# Binding of a nanobody to the DUF3253 domain protein of Ahniella

## The target and its site

The target is a DUF3253 domain-containing protein from Ahniella; the sequence shown may be one domain of it.

Target sequence: MPSSFRPLPDDSLSRVIHDYLVEMLDARLDDTSICPSETARLLGEDLRVEWRDLMRPIREIAARLAEEGRLEVVQDGQAVNIRDARGPVRLRRKPRPNRQQSPT

The site lies mainly on helices. Its nonpolar surface includes V16, M24, L42 and L47, with the aromatic Y20 among them. Acidic side chains run through the same surface: D19, E23, D26, E45 and D46. The loop residues A27 and R48 complete its edge.

The binder is a nanobody, numbered sequentially along the chain shown.

Starting binder sequence: QVQLQESGGGLVQAGGSLRLSCAASGSINDGMLSGWYRQAPGKQRELVAVILRRSILYADSVKGRFTISRDNAKNTVYLQMDSLRPEDTAVYYCNAVKLRPPYLKYWGQGTQVTVSS

The two are predicted to dock like this:
């Protein structure tokens, strides 16, 4: 019987996923992106969990961050709602709001 | 390249305390995660604690007894181990991981912790 890692309670795993995502995005230039599987592989190694089993929790946290305006989800070069997207997506940091720093 | 050196291991009686240090030869603050792992004889290496900028993750087996912390000015990560138990006996490894591709990982050589009953 294949077994999946059972998710930890929301308050502990969600916080760690959130921080891994934010730290990984902050380590990139504004116009670069990560695949959610990069976060899954890194965290899965630490938790001794098959990285595919972390994909759903990671996508849920990414959705929350997108709703908060902290990142955008991109598929085929276009911003999408991750909850509606099928197949691979990429995550990128939204430019921080700043009234003086960079007109877009 | 970052080099990591652990220290502070040794022999201690159950219920005792030890503080491990992990000194880095370069900055481990910017875009890096730091952590402690351990490997008991005949067991696989397991996570003990990870520290990021704003959060900390502990293995369930050490939560409430161990505290990870970081001194950015000294490029040093600490593990305070209290209420030690014989099952905490292991080689403890410090690690640091760059949080951008190719996600380079740096490991120390380990420090032995032995907890006698």
């Amino acid at each position: 019987m294949p077994s999946s890692f059972r998710p930890l309670p929301d308050d502990s795993l969600s916080r760690v996923i959130h921080d891994y995502l934010v730290e990984m995005l902050d380590a990139r230039l504004d116009d670069t992106s990560i695949c959610p599987s990069e976060t899954a592989r890194l965290l899965g190694e630490d938790l001794r969990v098959e990285w595919r089993d972390l994909m759903r929790p990671i996508r849920e946290i990414a959705a929350r961050l997108a709703e908060e305006g902290r990142l955008e989800v991109v598929q085929d070069g276009q911003a999408v709602n991750i909850r509606d997207a099928r197949g691979p997506v990429r995550l990128r940091r939204k430019p921080r709001p700043n009234r003086q720093q960079s007109p877009t | 390249q970052v080099q990591l050196q652990e220290s502070g291991g040794g022999l201690v009686q159950a219920g005792g305390s030890l503080r491990l240090s992990c000194a880095a030869s370069g900055s481990i603050n910017d875009g890096m995660l730091s952590g402690w792992y351990r490997q008991a004889p005949g067991k696989q290496r397991e996570l003990v604690a990870v520290i990021l900028r704003r959060s900390i993750l502990y293995a369930d087996s050490v939560k409430g007894r161990f505290t990870i912390s970081r001194d950015n000015a000294k490029n040093t990560v600490y593990l305070q181990m209290d209420s030690l138990r014989p099952e905490d006996t292991a080689v403890y490894y410090c690690n640091a991981v760059k949080l951008r591709p190719p996600y380079l990982k740096y490991w120390g050589q380990g420090t032995q912790v032995t907890v006698s009953s």

Each mutant below is compared with the parent sequence, meaning the best design so far. Structures and binding outcomes alike are computed, not measured in the lab, and whether any of these designs really binds is unknown.

## CDR3 and CDR2 on the acidic helix

Predicted binding to the target under L99F/Y103G is severely impaired. In the parent sequence, L99 in CDR3 sits against target E23 and M24, and F99 keeps both while adding Y20. Y103 touches M24 and E38 and hydrogen-bonds to R28 and E38; G103 only grazes L42. The binder also shifts on the target. Glycine's missing side chain probably contributes, but the two changes are not separated. The parent sequence stands.

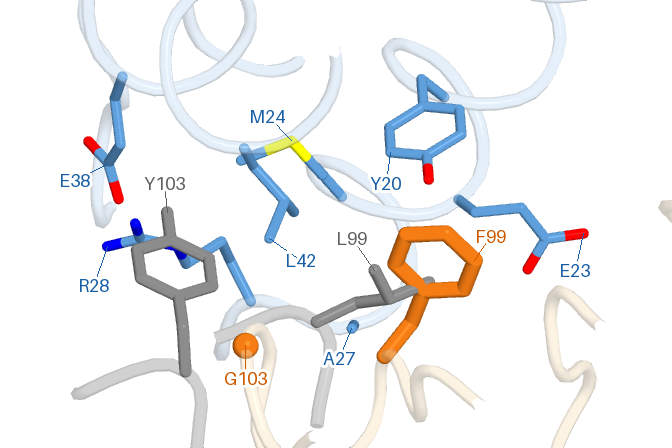
L99F/Y103G in close-up, with the old side chains gray, the new ones orange and target residues Y20, E23, M24, A27, R28, E38 and L42 blue. Each close-up shows one of several predicted models, with close polar atoms joined by dashes; the description keeps to bonds found in a majority of the models.

In comparison to the parent sequence, the binder carrying L57R/R100L shows a large predicted loss of affinity for the target. L57 in CDR2 rests against target V16 and L47, whereas R57 turns to D19 and forms a salt bridge. In CDR3, L100 keeps R100's contact with A27 and adds R28. The pose moves, and Q44 and R45 lose their hydrogen bonds to R48. Putting a charge where a nonpolar side chain sat may be the cost, though R100L could share it. The parent sequence is unchanged.

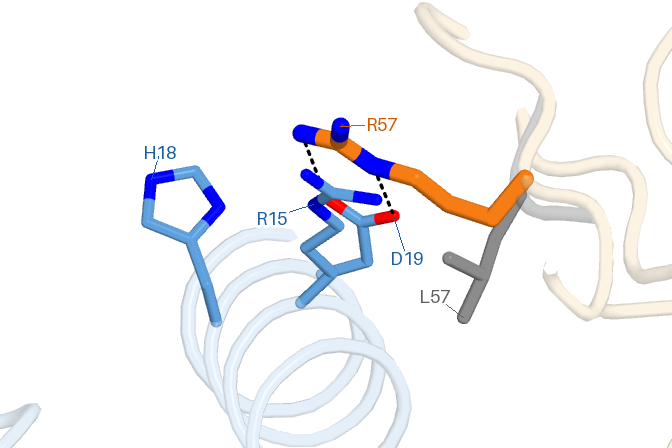
L57R in close-up, with the old binder laid onto the new pose and target residues R15, H18 and D19 drawn.

It is through L57Y that the binder is next modified, and its predicted affinity for the target holds steady. Y57 keeps the contact with target V16, gives up L47, and gains R15 and D19, the latter with a hydrogen bond. Binder R53 no longer rests against E23. Tyrosine is both aromatic and polar, which plausibly lets it suit this mixed surface. The mutant is not carried forward.

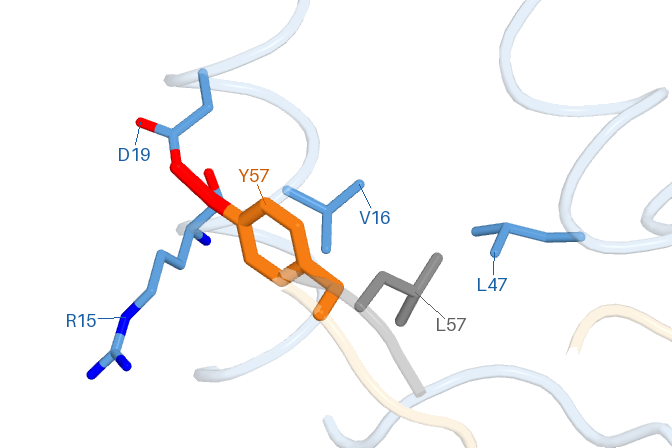
L57Y in close-up, with target residues R15, V16, D19 and L47 drawn.

Predicted affinity after L33F/S55W stands far below that of the parent sequence. In the parent, L33 in CDR1 lies against target Y20, and S55 in CDR2 touches D19 and hydrogen-bonds to it. The mutant's modelled pose is too uncertain to show what replaces these contacts. Tryptophan is much larger than serine and may not fit beside D19, but L33F changes at the same time. The parent sequence stays in place.

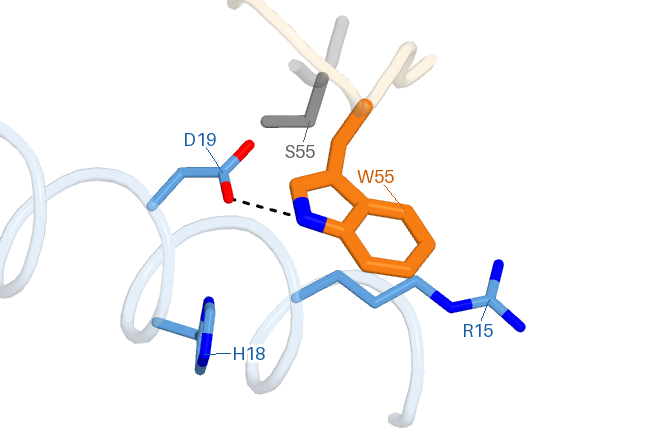
S55W in close-up, with target residues R15, H18 and D19 drawn.

In the model, L99R renders the binder less sticky toward the target, a plain loss. R99 still lies against target E23 and M24, as L99 does, but no salt bridge appears. Elsewhere, R53 loses its salt bridge with E23 and S55 its contact with D19, while L52 gains V16. The new arginine may compete with R53 for the same acidic residue. The parent sequence is kept.

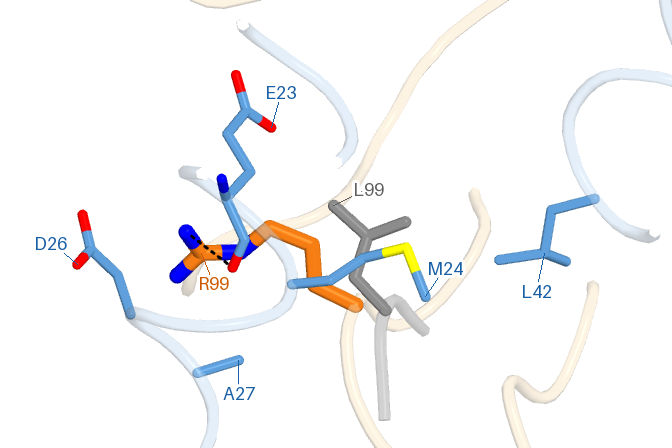
L99R in close-up, with target residues E23, M24, D26, A27 and L42 drawn.

Predicted binding to the target under L99N/K105H is severely impaired. L99 supplies nonpolar contact at target E23 and M24, and K105, also in CDR3, forms a salt bridge with E45. No reliable pose is available for the mutant, so its new contacts cannot be read. Asparagine is more polar than leucine and histidine is less dependably charged than lysine; either difference could matter. The parent sequence remains the starting one.

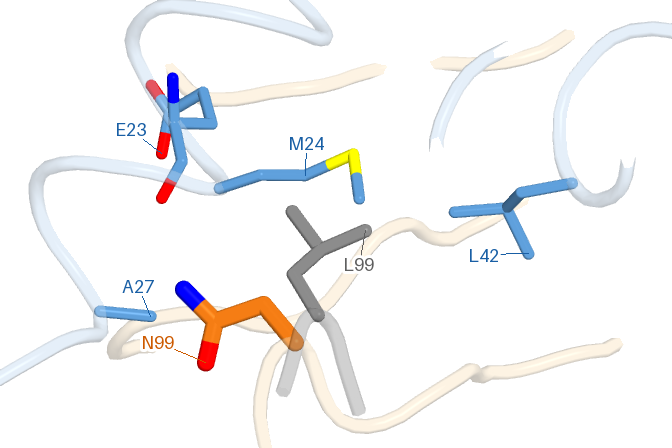
L99N in close-up, with the mutant laid onto the earlier design's pose and target residues E23, M24, A27 and L42 drawn.

## The CDR3 loop away from and against the target

In comparison to the parent sequence, the binder carrying P102A shows a predicted gain in affinity for the target. Neither P102 nor A102 makes a steady contact, yet the pose shifts: L33 and Y37 now rest against target D46, and Y37 hydrogen-bonds to that residue's backbone instead of its side chain. Q44 loses its bond to R48, and L47 leaves D46. Alanine restricts a loop less than proline does, which may help CDR3 settle. This mutant becomes the parent sequence.

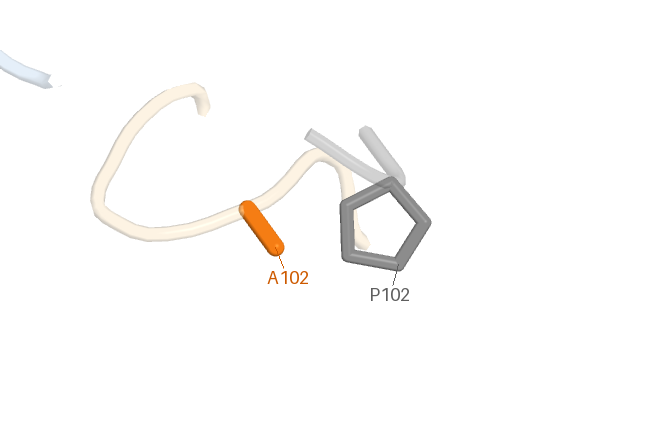
P102A in close-up, with the old binder laid onto the new pose and no target residue close enough to be drawn.

It is through K98R/R100T that the binder is then modified, and its predicted affinity for the target rises. Position 98 has no steady contact before or after. R100 forms a salt bridge with target E23 and touches D26 and A27; T100 touches E23 and A27 without the charge pair. The listed contacts do not explain a gain, and neither change is tested alone here. Both are carried forward, joining A102 in the parent sequence.

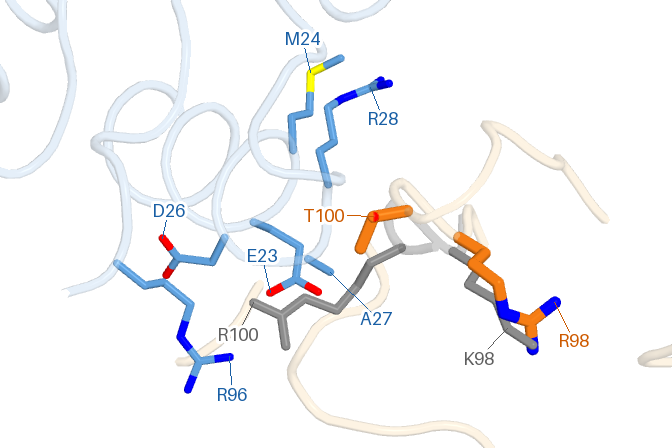
K98R/R100T in close-up, with target residues E23, M24, D26, A27, R28 and R96 drawn.

## The CDR2 floor and neighboring loops

Predicted affinity after V50Y stands far below that of the parent sequence. V50, in CDR2, meets target L47. Y50 keeps that contact and adds V16, L43 and D46, while L33 gains Y20. More contacts thus accompany a much poorer prediction, which the contacts alone do not explain. The larger aromatic ring may be crowded here. V50 is retained.

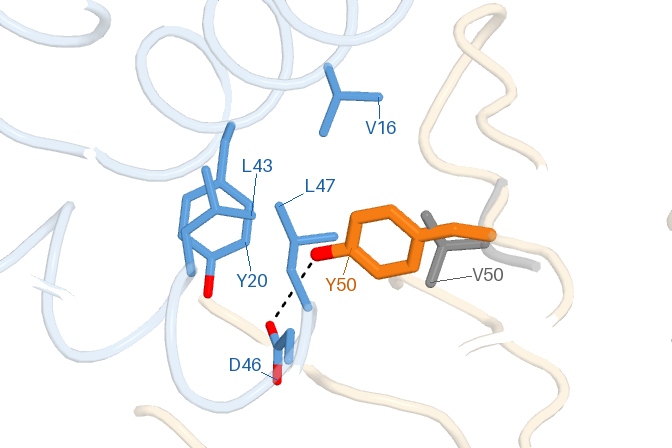
V50Y in close-up, with target residues V16, Y20, L43, D46 and L47 drawn.

In the model, L99F/T100S renders the binder no more or less sticky toward the target. L99 now lies against target Y20 and E23; F99 holds both and reaches M24. S100 keeps T100's contact with A27 but drops E23. Phenylalanine preserves the nonpolar character at position 99, which may be why the pair is tolerated. The parent sequence does not change.

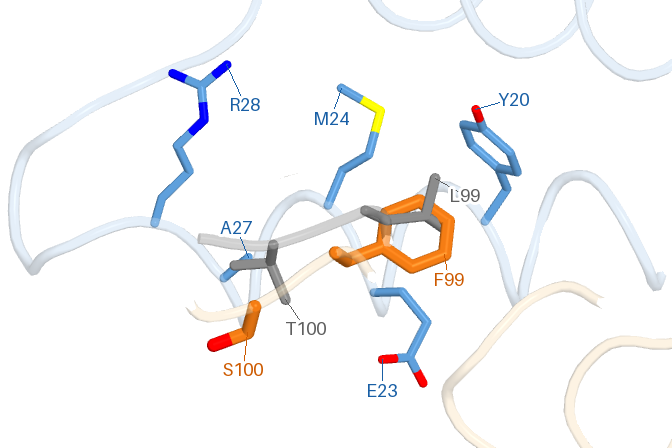
L99F/T100S in close-up, with target residues Y20, E23, M24, A27 and R28 drawn.

Predicted binding to the target under N29T is preserved. This CDR1 residue has no steady target contact in either form. The one recorded difference is at R45 in the framework, whose backbone gains a hydrogen bond to target R48 as its like-charged side chain moves out of that residue's vicinity. Swapping one small polar side chain for another away from the contact surface would be expected to matter little. N29 stays.

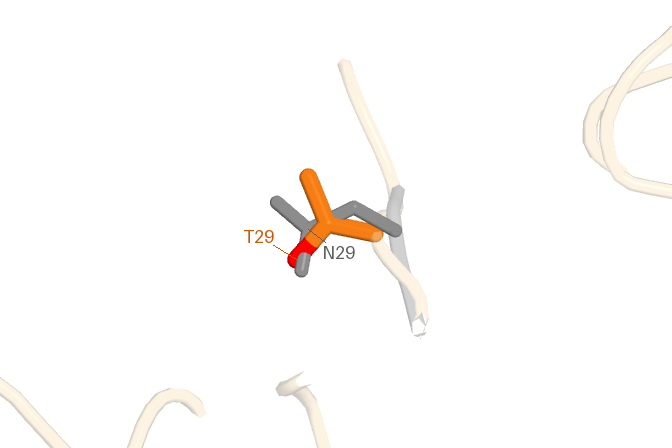
N29T in close-up, with no target residue close enough to be drawn.

In comparison to the parent sequence, the binder carrying V97I/T100S shows no predicted change in affinity for the target. V97 in CDR3 makes only slight contact with target D46, and I97 makes a fuller one. T100's contacts with E23 and A27 give way to S100's contact with M24 and hydrogen bond to the backbone of E23. L33 also gains Y20. Both changes are conservative in character, which fits the result. Neither is carried forward.

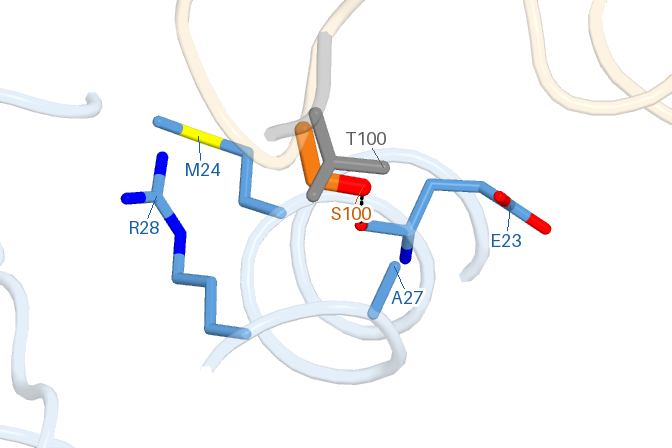
T100S in close-up, with target residues E23, M24, A27 and R28 drawn.

It is through L52I/Y103N that the binder is modified, and its predicted affinity for the target holds steady. I52 in CDR2 keeps L52's contacts with target D19 and Y20 and adds V16 and E23. Y103 lies against L42 and hydrogen-bonds to D46; N103 only brushes Y20, M24 and L42. L33 gains Y20. The nonpolar contacts of I52 may offset what position 103 gives up. The parent sequence is kept.

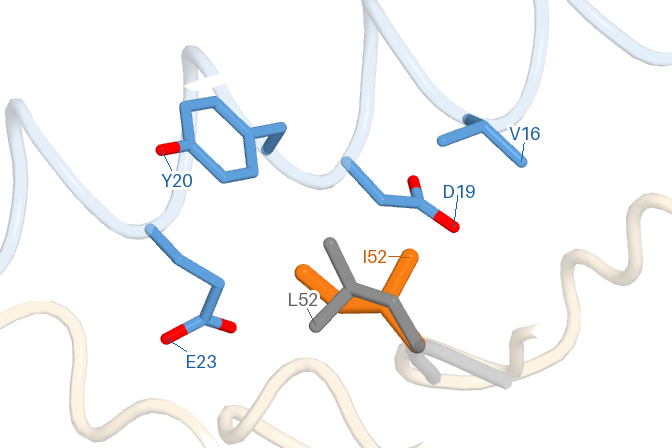
L52I in close-up, with target residues V16, D19, Y20 and E23 drawn.

Predicted affinity after T100N stands level with that of the parent sequence. T100 touches target E23 and A27. N100 replaces those contacts with hydrogen bonds to both the side chain and the backbone of E23. The new polar bonds may simply balance the lost contact. T100 remains.

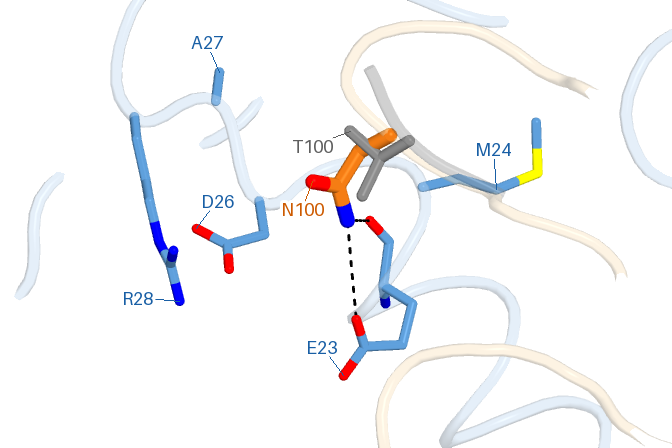
T100N in close-up, with target residues E23, M24, D26, A27 and R28 drawn.

In the model, R54K renders the binder no more or less sticky toward the target. Both side chains make only slight contact with target D19 from CDR2. Each is long and positively charged, so little difference would be expected. R54 remains.

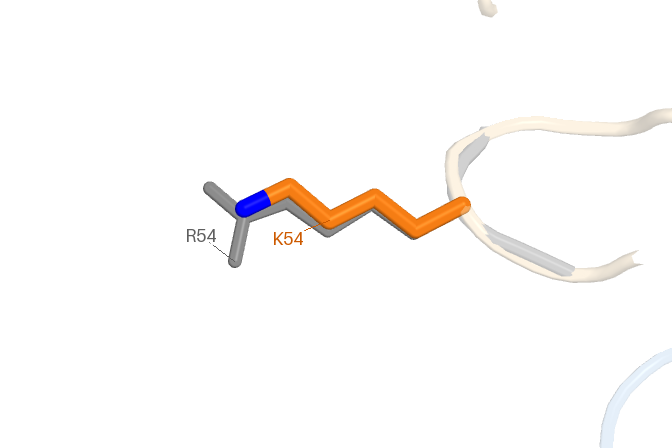
R54K in close-up, with no target residue close enough to be drawn.

Predicted binding to the target under L57R, now tested by itself, is severely impaired. L57 rests against target S12 and L47 in the current pose. The mutant gives no dependable pose, so any new contacts are unknown. A charged side chain is probably a poor replacement for leucine beside L47. L57 is retained.

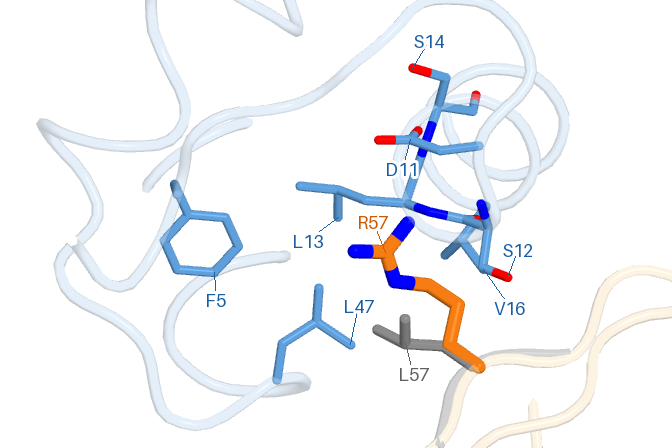
L57R in close-up, with the mutant laid onto the earlier design's pose and target residues F5, D11, S12, L13, S14, V16 and L47 drawn.

In comparison to the parent sequence, the binder carrying G31S shows no predicted change in affinity for the target. Position 31, in CDR1, makes slight contact with target E23 in both forms. Serine adds only a small polar group, which the site seems to accommodate. G31 stays.

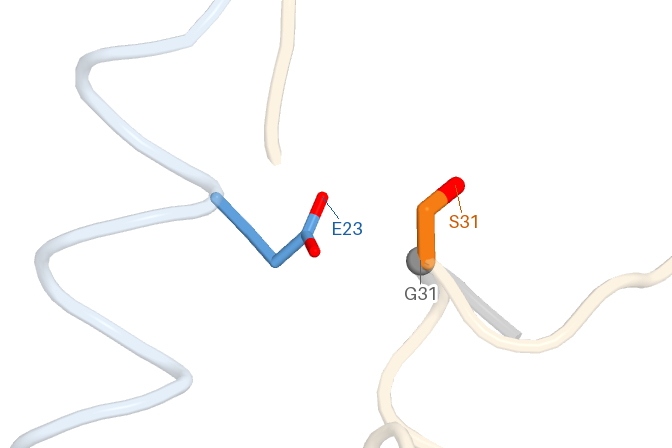
G31S in close-up, with target residue E23 drawn.

It is through L52S/Y103E that the binder is modified, and its predicted affinity for the target falls sharply. The parent's L52 lies against target D19 and Y20, while Y103 meets L42 and hydrogen-bonds to D46. The mutant has no trustworthy pose. Glutamate brings negative charge toward an already acidic region, a likely source of repulsion, though the loss of leucine at 52 may matter too. The parent sequence stands.

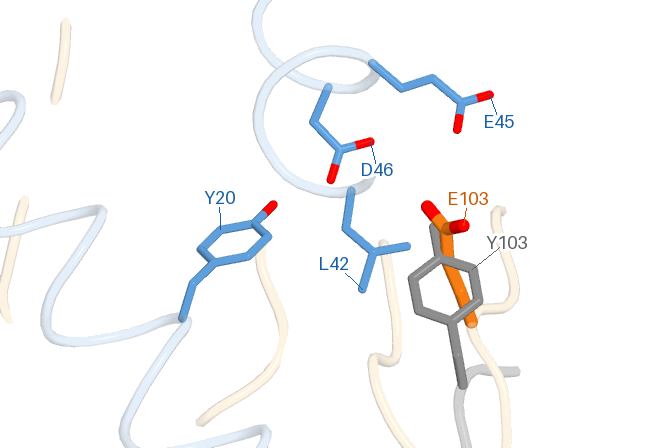
Y103E in close-up, with target residues Y20, L42, E45 and D46 drawn.

Predicted affinity after L33R/R53S stands far below that of the parent sequence. L33 rests against target D46; R33 forms a salt bridge with it and touches Y20. R53 touches D19 and forms a salt bridge with E23, whereas S53 has only hydrogen bonds to E23, from its side chain and its backbone. The pose shifts, and L47 of the binder leaves L47 of the target. Losing the positive charge at 53 may outweigh the one gained at 33, but the changes are not separated. Neither is adopted.

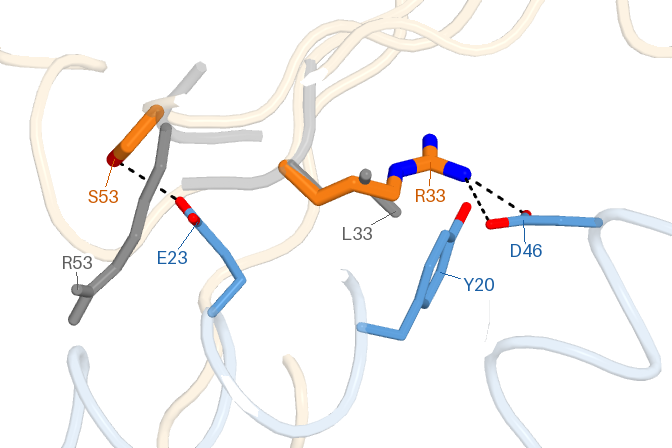
L33R/R53S in close-up, with the old binder laid onto the new pose and target residues Y20, E23 and D46 drawn.

## The resulting complex

The best design overall is the parent sequence carrying K98R, R100T and P102A, predicted to bind far better than the starting binder.

Final binder sequence: QVQLQESGGGLVQAGGSLRLSCAASGSINDGMLSGWYRQAPGKQRELVAVILRRSILYADSVKGRFTISRDNAKNTVYLQMDSLRPEDTAVYYCNAVRLTPAYLKYWGQGTQVTVSS

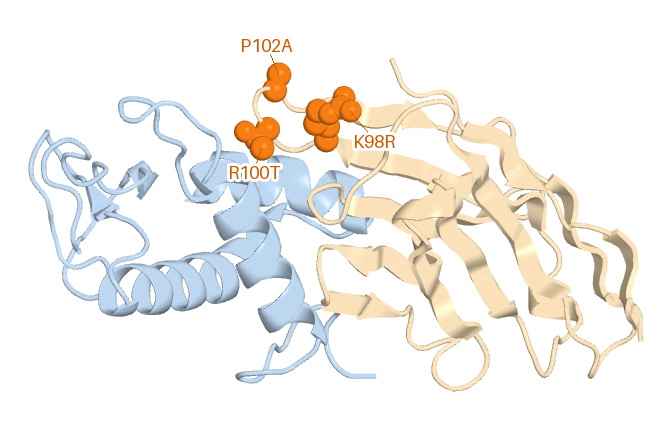
The whole final complex, with the target pale blue, the binder pale orange and the side chains that differ from the start shown as orange spheres.

## What this target wants from a binder

The predictions favor a nonpolar core flanked by well-placed positive charge. At position 57, leucine or tyrosine suits the surface near V16 and L47, while arginine is strongly disfavored, even alone. Position 99 favors leucine; phenylalanine is tolerated alongside T100S, arginine is worse, and asparagine is suspect because it was tested only with K105H. Position 52 accepts leucine or isoleucine, and V50 should not become tyrosine.

Positive charge appears useful at R53, facing E23, and at K105, facing E45 and D46, though neither was tested alone. Acidity in the target is no general invitation to add arginine, as positions 57 and 99 show. Negative charge at 103, near E45 and D46, is best avoided; tyrosine is the safer choice, although asparagine is tolerated with L52I.

At position 100, threonine, serine and asparagine are predicted to perform alike, so a small polar side chain suffices. Alanine is favored over proline at 102, a reminder that a residue without target contact can still matter. Positions 29, 31 and 54 tolerate the conservative changes tried, and a bulky residue at 55 remains a risk that has not been isolated.